# Reading a Minibinder Interface on an AlkZ-like Protein, One Mutation at a Time

The target is a DNA glycosylase AlkZ-like family protein from unclassified Streptomyces, and the binder is a 93-residue minibinder.

Target sequence: MALQAQQPASPYLALWNRLADFDPAGLDAAFTDHAVVKATLMRLTLHAVHAEDHAVFREAMHPVIRASRLGSRFTASGLTAEDAEKLVPGLLEFADRPRTTAECEAWLGERLGARPAPGAWWGLRQFTPLLHAPTAPPWSFGHRPSYIAPRTGPPR

Starting binder sequence: SQEDLQRQKQLIIRLIELAIEYKQNGASIKLGESVLDALIELSNLGAPFGAEEHALELEAIVDAKSEEGVAEFMNKFLRSENFKAYLERVMNH

Predicted starting complex, target first:
Amino acid sequence: MALQAQQPASPYLALWNRLADFDPAGLDAAFTDHAVVKATLMRLTLHAVHAEDHAVFREAMHPVIRASRLGSRFTASGLTAEDAEKLVPGLLEFADRPRTTAECEAWLGERLGARPAPGAWWGLRQFTPLLHAPTAPPWSFGHRPSYIAPRTGPPR
Amino acid sequence: SQEDLQRQKQLIIRLIELAIEYKQNGASIKLGESVLDALIELSNLGAPFGAEEHALELEAIVDAKSEEGVAEFMNKFLRSENFKAYLERVMNH
């Protein structure tokens, strides 16, 4: 089951409405323990899913998600899709722990030799199955996104 | 962070300026591109009013070179309750 998560409270409300004995602390722990993850999936929006299901959903959605970021703002950033693909392994290594947008853009700027346009990160972050890293209450995710590489290995 | 909030305020002011330009001069692809750039930055900053969904929609319109689509987008966007609520929260903080 994939729960809409564009708003941080939405997965909590969805489960509360569907489960008679829902305990929000259970979902908090599930995010903290990485048993449930938050990532871009169906309809190009954020979803909360079990970590074991994320790889299957993300692999199925990858062509659509990636293609959605190859528009004019990615092109205007000066990156090609080939450039972005070459950056993917380093990005996954860099995101071995939670990284903010500012940190990711600084990391990208060091590799490009110039401050990246916003379209560069906008596009690159969707060439990989990056997760949103959970933060402190409320709702396990704050206003400021942080990203982390998934802990599972490559797809089989 | 305080720096992220200040940047969000700057981008909101920019969107207001672009809304005024739209009302005075009508839609154009260049207007659409300017609005899209602000929405992408707001999305990267995690703005909760659906900036990412708006940016995806508007980019498709801009890439199709549809000035009519930009006008329709702007009319819908400027009436969005989520954006209005976000604007008030940020500008009053």
């Amino acid at each position: 089951m994939a729960l809409q998560a564009q708003q941080p409270a939405s997965p909590y409300l969805a489960l509360w409405n569907r489960l008679a004995d829902f305990d929000p602390a259970g979902l908090d722990a599930a995010f903290t323990d990485h048993a449930v993850v938050k990532a871009t999936l169906m309809r190009l929006t954020l979803h909360a899913v079990h970590a074991e299901d994320h790889a299957v959903f993300r692999e199925a959605m990858h062509p659509v998600i990636r293609a959605s970021r190859l528009g004019s703002r990615f092109t205007a950033s000066g990156l090609t899709a080939e450039d972005a693909e070459k950056l993917v392994p380093g990005l996954l290594e860099f995101a071995d722990r939670p990284r903010t947008t500012a940190e990711c853009e600084a990391w990208l700027g060091e590799r490009l030799g110039a401050r990246p346009a916003p379209g560069a990160w906008w596009g690159l972050r969707q060439f990989t199955p990056l997760l949103h890293a959970p933060t402190a209450p409320p709702w396990s995710f704050g206003h400021r996104p942080s990203y982390i590489a998934p802990r599972t290995g490559p797809p089989r | 962070s305080q720096e992220d909030l200040q940047r969000q305020k700057q981008l909101i002011i920019r969107l207001i300026e672009l809304a005024i330009e739209y009302k005075q001069n009508g839609a154009s692809i260049k207007l659409g591109e300017s609005v899209l750039d602000a929405l992408i930055e707001l999305s990267n900053l995690g703005a909760p009013f659906g900036a990412e969904e708006h940016a995806l929609e508007l980019e498709a319109i801009v890439d199709a070179k549809s000035e009519e689509g930009v006008a329709e987008f702007m009319n819908k966007f400027l009436r969005s309750e989520n954006f209005k609520a976000y604007l008030e929260r940020v500008m009053n903080h």

Every structure and every outcome below is computed; nobody has measured any of these effects at the bench.

## Helix 2 facing R73 and W122, and a look at helix 4

The starting design is the first reference, the design each mutation is compared with. In its helix 2, the binder's I40 rests against R73, P118 and W122 of the target. What happens with I40L, which trades one nonpolar side chain for another with the same number of atoms?

The mutation is predicted to destabilize the complex, so the reference stays as it is. The model gives no dependable placement for L40, so its new contacts can't be read. Since size and polarity barely change, the likely issue is shape: isoleucine branches closer to the backbone than leucine does, and this spot may be sensitive to that.

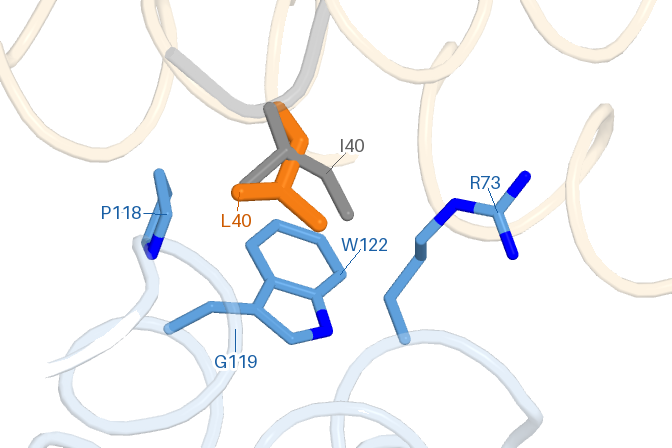
Close-up of I40L, with the old side chain in gray, the new one in orange and the target's R73, P118, G119 and W122 in blue. These views use one predicted model apiece and draw its polar contacts as dashes; the description keeps to bonds found in a majority of the models.

Now move to helix 4, where the binder's E68 has no lasting contact with the target. Does it matter if E68A removes the charge and most of the side chain?

E68A is predicted to be neutral, and the reference is kept. A68 has no lasting contact with the target either, which fits a position that takes little part in binding.

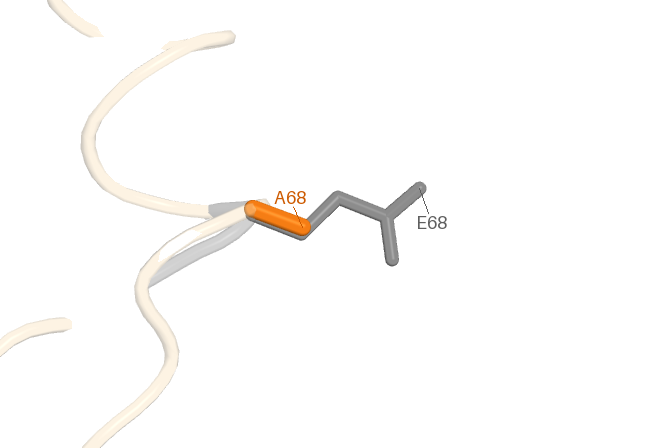
Close-up of E68A, where no target residue is close enough to be drawn.

## Helix 3: L56, D63 and E52

In helix 3, the binder's L56 lies against L44, S68 and W122 of the target. Methionine is also nonpolar, but longer and unbranched. Can L56M fill the same place?

Predicted binding is weaker with M56, and the reference doesn't change. The new side chain has no reliable modelled position. Both residues are nonpolar, so loss of greasy character is not an obvious explanation; the different shape may be what suits this site less well.

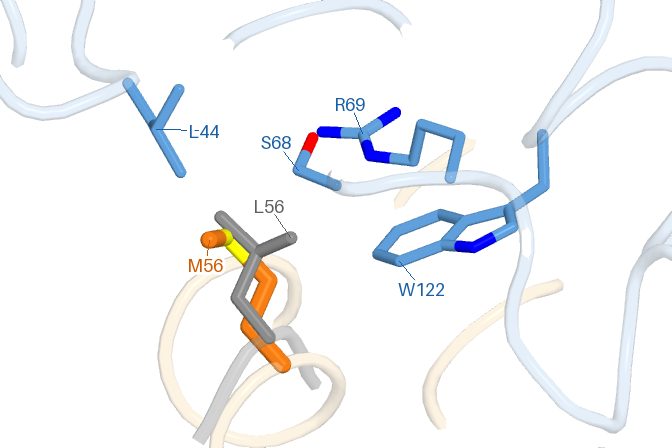
Close-up of L56M beside the target's L44, S68, R69 and W122.

Further along the same helix, the side chain of the binder's D63 hydrogen-bonds to S72 of the target, reaching both its backbone and its side chain. D63E keeps the negative charge and adds one carbon to the side chain. Is the acid group all that counts?

The modelled interaction gets weaker, so D63 remains in the reference. Where E63 would settle is unclear. Because the charge is unchanged, the extra length is the likelier problem, perhaps making the pairing with S72 harder to keep.

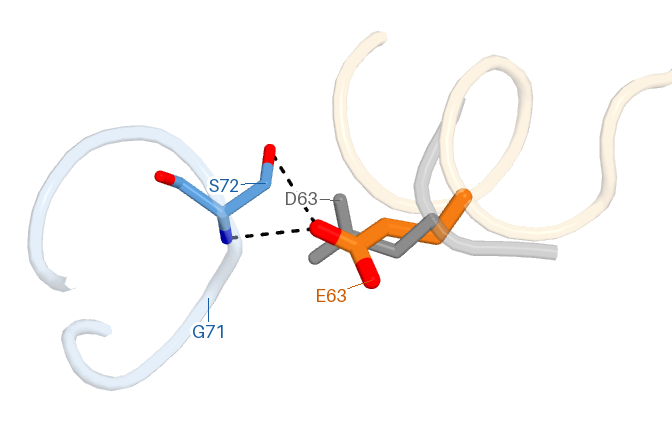
Close-up of D63E beside the target's G71 and S72.

The binder's E52, also in helix 3, forms salt bridges with two target arginines, R69 and R125, and touches W122. E52Q keeps nearly the same size and shape but removes the charge. How much does the charge matter?

E52Q is predicted to bind worse, and E52 is retained. The model offers no trustworthy contacts for Q52. Glutamine can still hydrogen-bond, but it can't form a salt bridge, and the lost attraction to two arginines is a reasonable explanation.

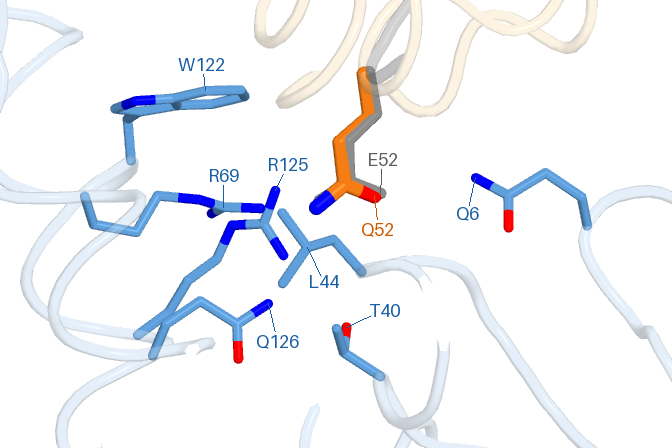
Close-up of E52Q, with the variant laid onto the earlier design's pose, beside the target's Q6, T40, L44, R69, W122, R125 and Q126.

## Helix 2 and its surroundings

The next step pairs two mutations, E33A/P48Y. In helix 2, the binder's E33 touches the target's R73 and forms a salt bridge with it. In the loop that follows, P48 hydrogen-bonds through its backbone to the target's Q7. What does the pair do?

Together they are predicted to be deleterious, and neither enters the reference. Neither new residue has a clear modelled placement. Alanine can't replace E33's charge opposite R73, which may contribute, but the step can't separate that loss from the effect of a bulky tyrosine at position 48.

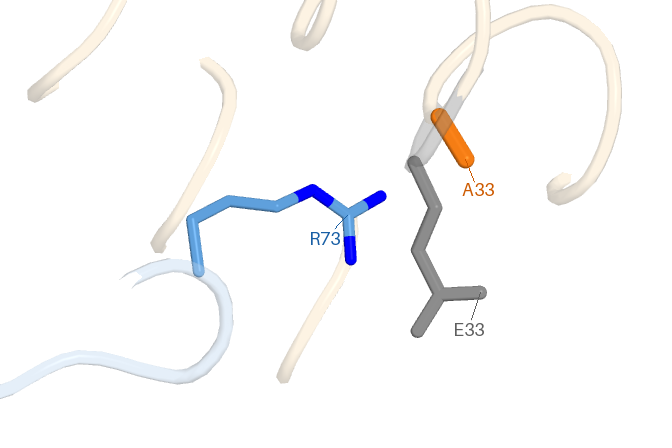
Close-up of E33A beside the target's R73.

A broader step makes four changes, D4R/D37E/I40K/E53M. In the reference, the binder's D4 contacts R144 of the target and forms a salt bridge with it, while D37 forms one with R73. I40 rests against R73, P118 and W122, and E53 hydrogen-bonds to Q6 while also touching T45. Can the interface absorb all four?

The complex is predicted to be strongly destabilized, and all four mutations are dropped. None of the new side chains has a confident position. D4R and I40K each place a positive charge where the old residue met a target arginine, so repulsion is a plausible contributor. How the damage divides among the four remains unknown.

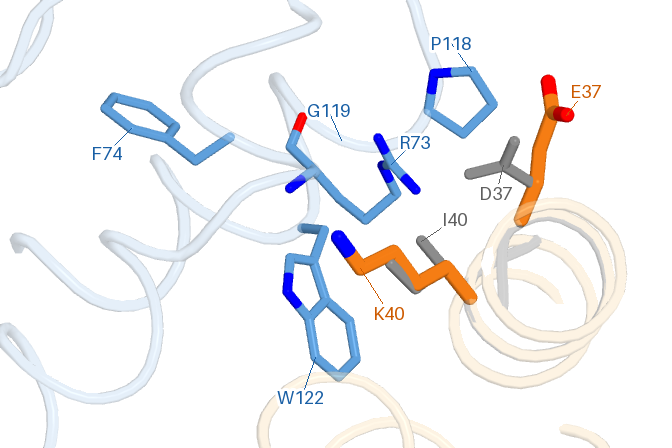
Close-up of I40K and D37E, with the variant laid onto the earlier design's pose, beside the target's R73, F74, P118, G119 and W122.

## Helix 1 near R144, helix 2 near W122

In helix 1, the binder's Q8 makes no lasting contact with the target. Q8E changes little in size but introduces a negative charge. Is there anything for it to meet?

Q8E is predicted to stabilize the complex, and the design carrying it becomes the new reference. E8 now forms a salt bridge with the target's R144, an attraction between opposite charges that probably helps. Elsewhere the binder's L45 gains a backbone hydrogen bond to R144, while P48 loses its backbone hydrogen bond to Q7, and E33 and E53 lose their close contacts with R73 and T45 respectively.

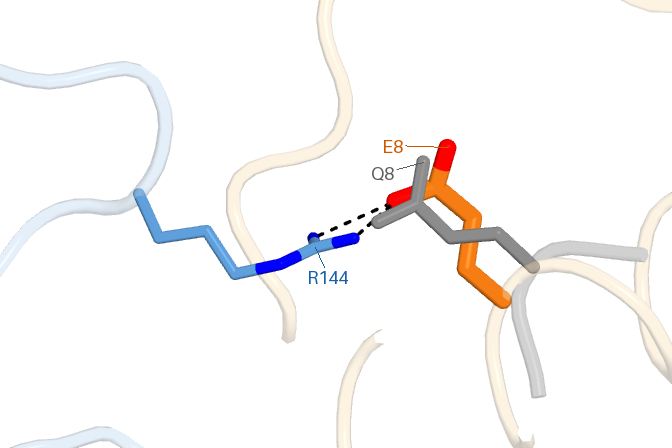
Close-up of Q8E beside the target's R144.

Back in helix 2, S34E/S43A changes two serines at once. The binder's S34 has no lasting contact with the target. S43 touches W122 and hydrogen-bonds to R125. Does the pair help or hurt?

Predicted binding is stronger, and both mutations join the reference. E34 still has no lasting contact. A43 keeps its place against W122 but gives up the hydrogen bond to R125, and L45 loses its backbone hydrogen bond to R144. A small nonpolar residue does suit the face of a tryptophan, but the contacts don't show which mutation brings the gain.

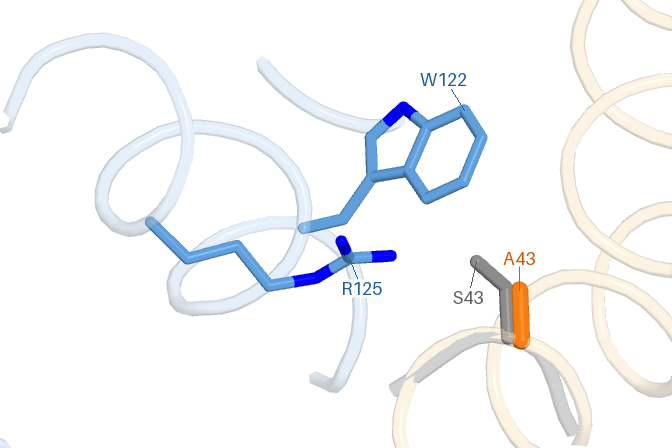
Close-up of S43A beside the target's W122 and R125.

## Helix 3 again: L56 and E52

In the current reference, the binder's L56 touches L44 and W122 of the target. The target's R69 is nearby. Could L56D gain more from a charge than it gives up in nonpolar contact?

It is predicted to bind worse, and L56 stays. D56 does form a salt bridge with R69 and still touches W122, but the contact with L44 is gone. The binder's D63 also loses its hydrogen bond to S72's backbone and its close contact with that residue. A likely reason is that the new charge doesn't repay the lost nonpolar contact.

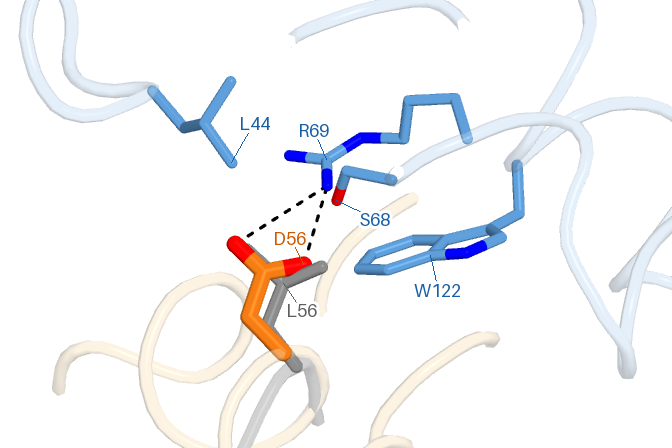
Close-up of L56D beside the target's L44, S68, R69 and W122.

Two acids change together in E8D/E52R. The binder's E8 holds a salt bridge with R144 of the target; E52 holds salt bridges with R69 and R125, touches W122 and hydrogen-bonds to Q126. The first mutation shortens an acid, and the second reverses a charge. What follows?

The modelled interaction becomes far weaker, and the reference keeps both glutamates. Neither new residue can be placed with confidence. Arginine at position 52 would face two target arginines, so repulsion probably contributes, though the part played by E8D can't be isolated.

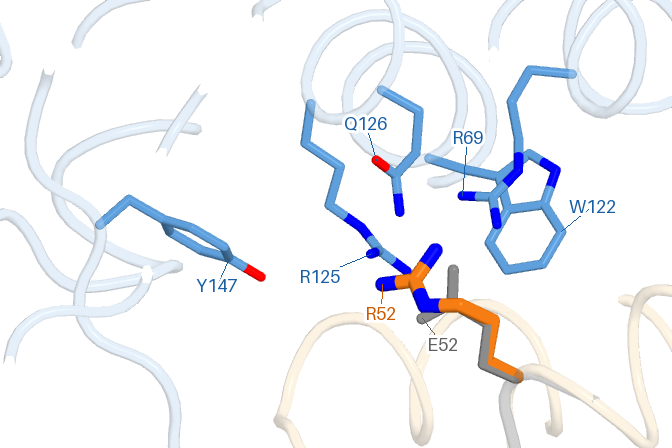
Close-up of E52R, with the variant laid onto the earlier design's pose, beside the target's R69, W122, R125, Q126 and Y147.

E52S tests the same helix 3 position alone. The reference still has E52 joined to R69 and R125 by salt bridges, with W122 and Q126 also in contact. Serine is small, polar and uncharged. Is polarity enough?

E52S is predicted to be highly deleterious, so E52 remains. S52 has no well-defined modelled contacts. Serine lacks both the charge and the length of glutamate, which fits a site where two arginines call for an acid.

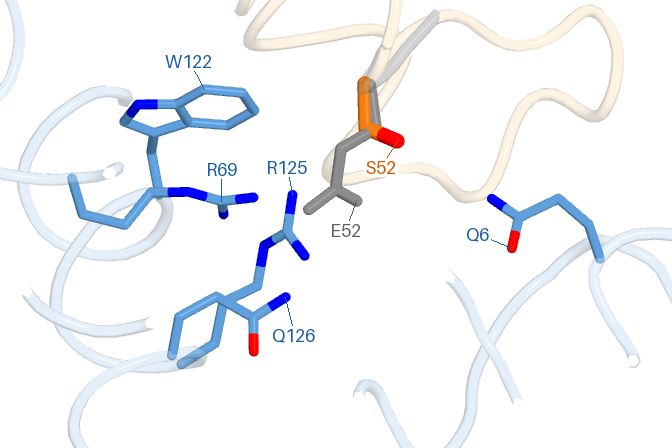
Close-up of E52S, with the variant laid onto the earlier design's pose, beside the target's Q6, R69, W122, R125 and Q126.

## Positions without lasting contacts

Four mutations now arrive together: Q24E in helix 1, H54Y and L58A in helix 3, and E72K in helix 4. None of the four original binder residues has a lasting contact with the target. Can such changes affect binding at all?

The set is predicted to be beneficial, and all four mutations are carried into the new reference. None of the new residues gains a lasting contact of its own. The one recorded gain is a salt bridge between the binder's D4 and the target's R144. The contacts don't explain how these mutations would produce it, nor which of them matter.

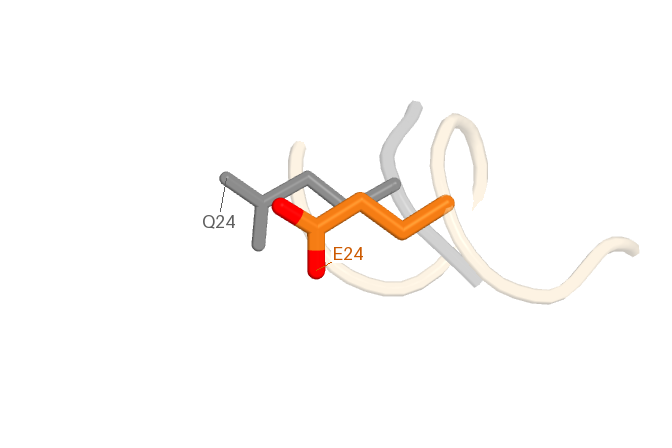
Close-up of Q24E, where no target residue is close enough to be drawn.

## The loop, D63 and L36

G46W/D63V joins a loop position to one in helix 3. The binder's G46 comes only lightly near H143 and P145 of the target. D63 touches S72 and hydrogen-bonds to its backbone and side chain. Would more nonpolar surface at both places be welcome?

The pair is predicted to bind much worse, and both original residues are kept. Neither W46 nor V63 has a convincing modelled position. Valine's side chain can't hydrogen-bond to S72, a likely part of the loss, but the bulky tryptophan may matter too.

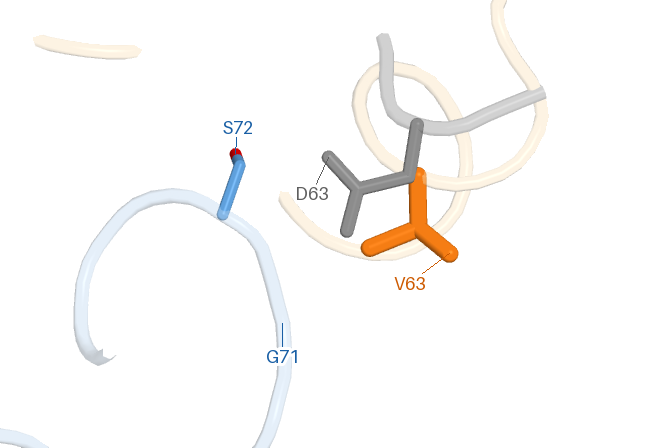
Close-up of D63V, with the variant laid onto the earlier design's pose, beside the target's G71 and S72.

In helix 2, the binder's L36 lies against the target's R73. L36P keeps a nonpolar side chain but puts proline within a helix. Is contact with R73 enough to preserve binding?

L36P is predicted to destabilize the complex severely, and L36 stays in the reference. P36 still touches R73, and the model even adds contacts from the binder's E52 to R69, E53 to T45 and L56 to S68. These contacts don't explain the result. Proline commonly disrupts helices, so the cause may lie in the binder's own fold.

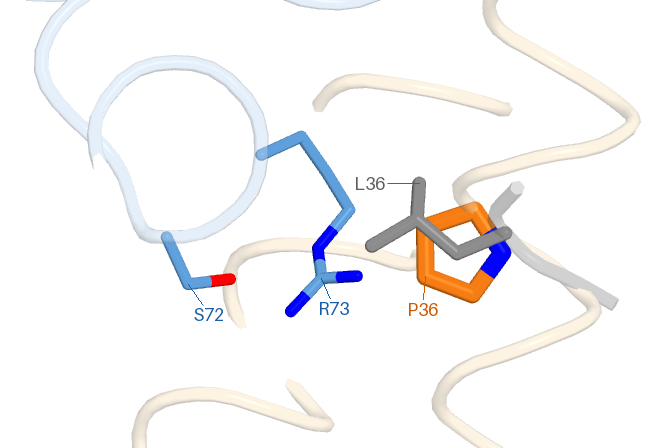
Close-up of L36P beside the target's S72 and R73.

## The resulting design

The best design overall carries Q8E, Q24E, S34E, S43A, H54Y, L58A and E72K. Its predicted binding is far stronger than that of the starting design.

Final binder sequence: SQEDLQREKQLIIRLIELAIEYKENGASIKLGEEVLDALIELANLGAPFGAEEYALEAEAIVDAKSEEGVAKFMNKFLRSENFKAYLERVMNH

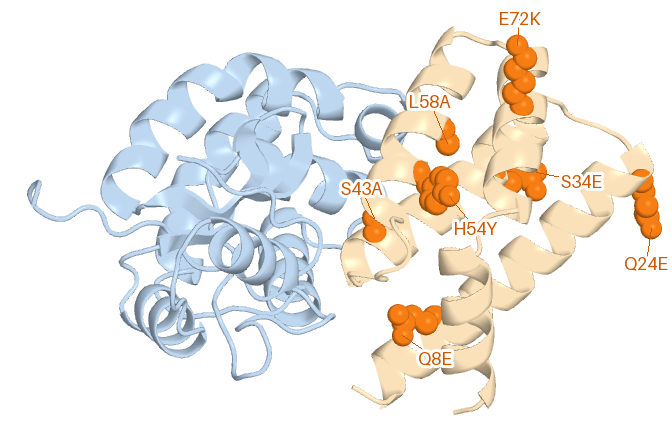
The whole final complex, with the target in pale blue, the binder in pale orange and the side chains that differ from the start shown as orange spheres.

## What this target wants from a binder

The predictions favor acids opposite the target's arginines. The clearest case is E52, which faces R69 and R125: losing its charge, or its charge and length together, weakens predicted binding, and the step that includes a reversed charge does badly too. Near R144, an acid at position 8 is favored, with D4 alongside it. D37 meets R73 in the same way, though it is changed only in company, so its own weight is uncertain.

Around W122, the predictions favor fitted nonpolar side chains. I40 and L56 do better than their close relatives leucine and methionine, so being greasy isn't enough. A charge at position 56 is also disfavored, even when it finds R69. A43 suits the same tryptophan, although its benefit can't be separated from S34E.

At S72, the predictions favor aspartate at position 63. The longer glutamate does worse, and valine appears in a pair that does much worse. N44 hydrogen-bonds to T101 and to P118's backbone in the final model; it is never varied, so keeping it is a cautious choice.

What to avoid, then, is positive charge facing R69 and R125, proline within helix 2, and casual swaps at I40, L56 or D63. Positions without lasting contacts leave more freedom: E68A is neutral, and a group of such changes is predicted to help, for reasons the contacts leave open.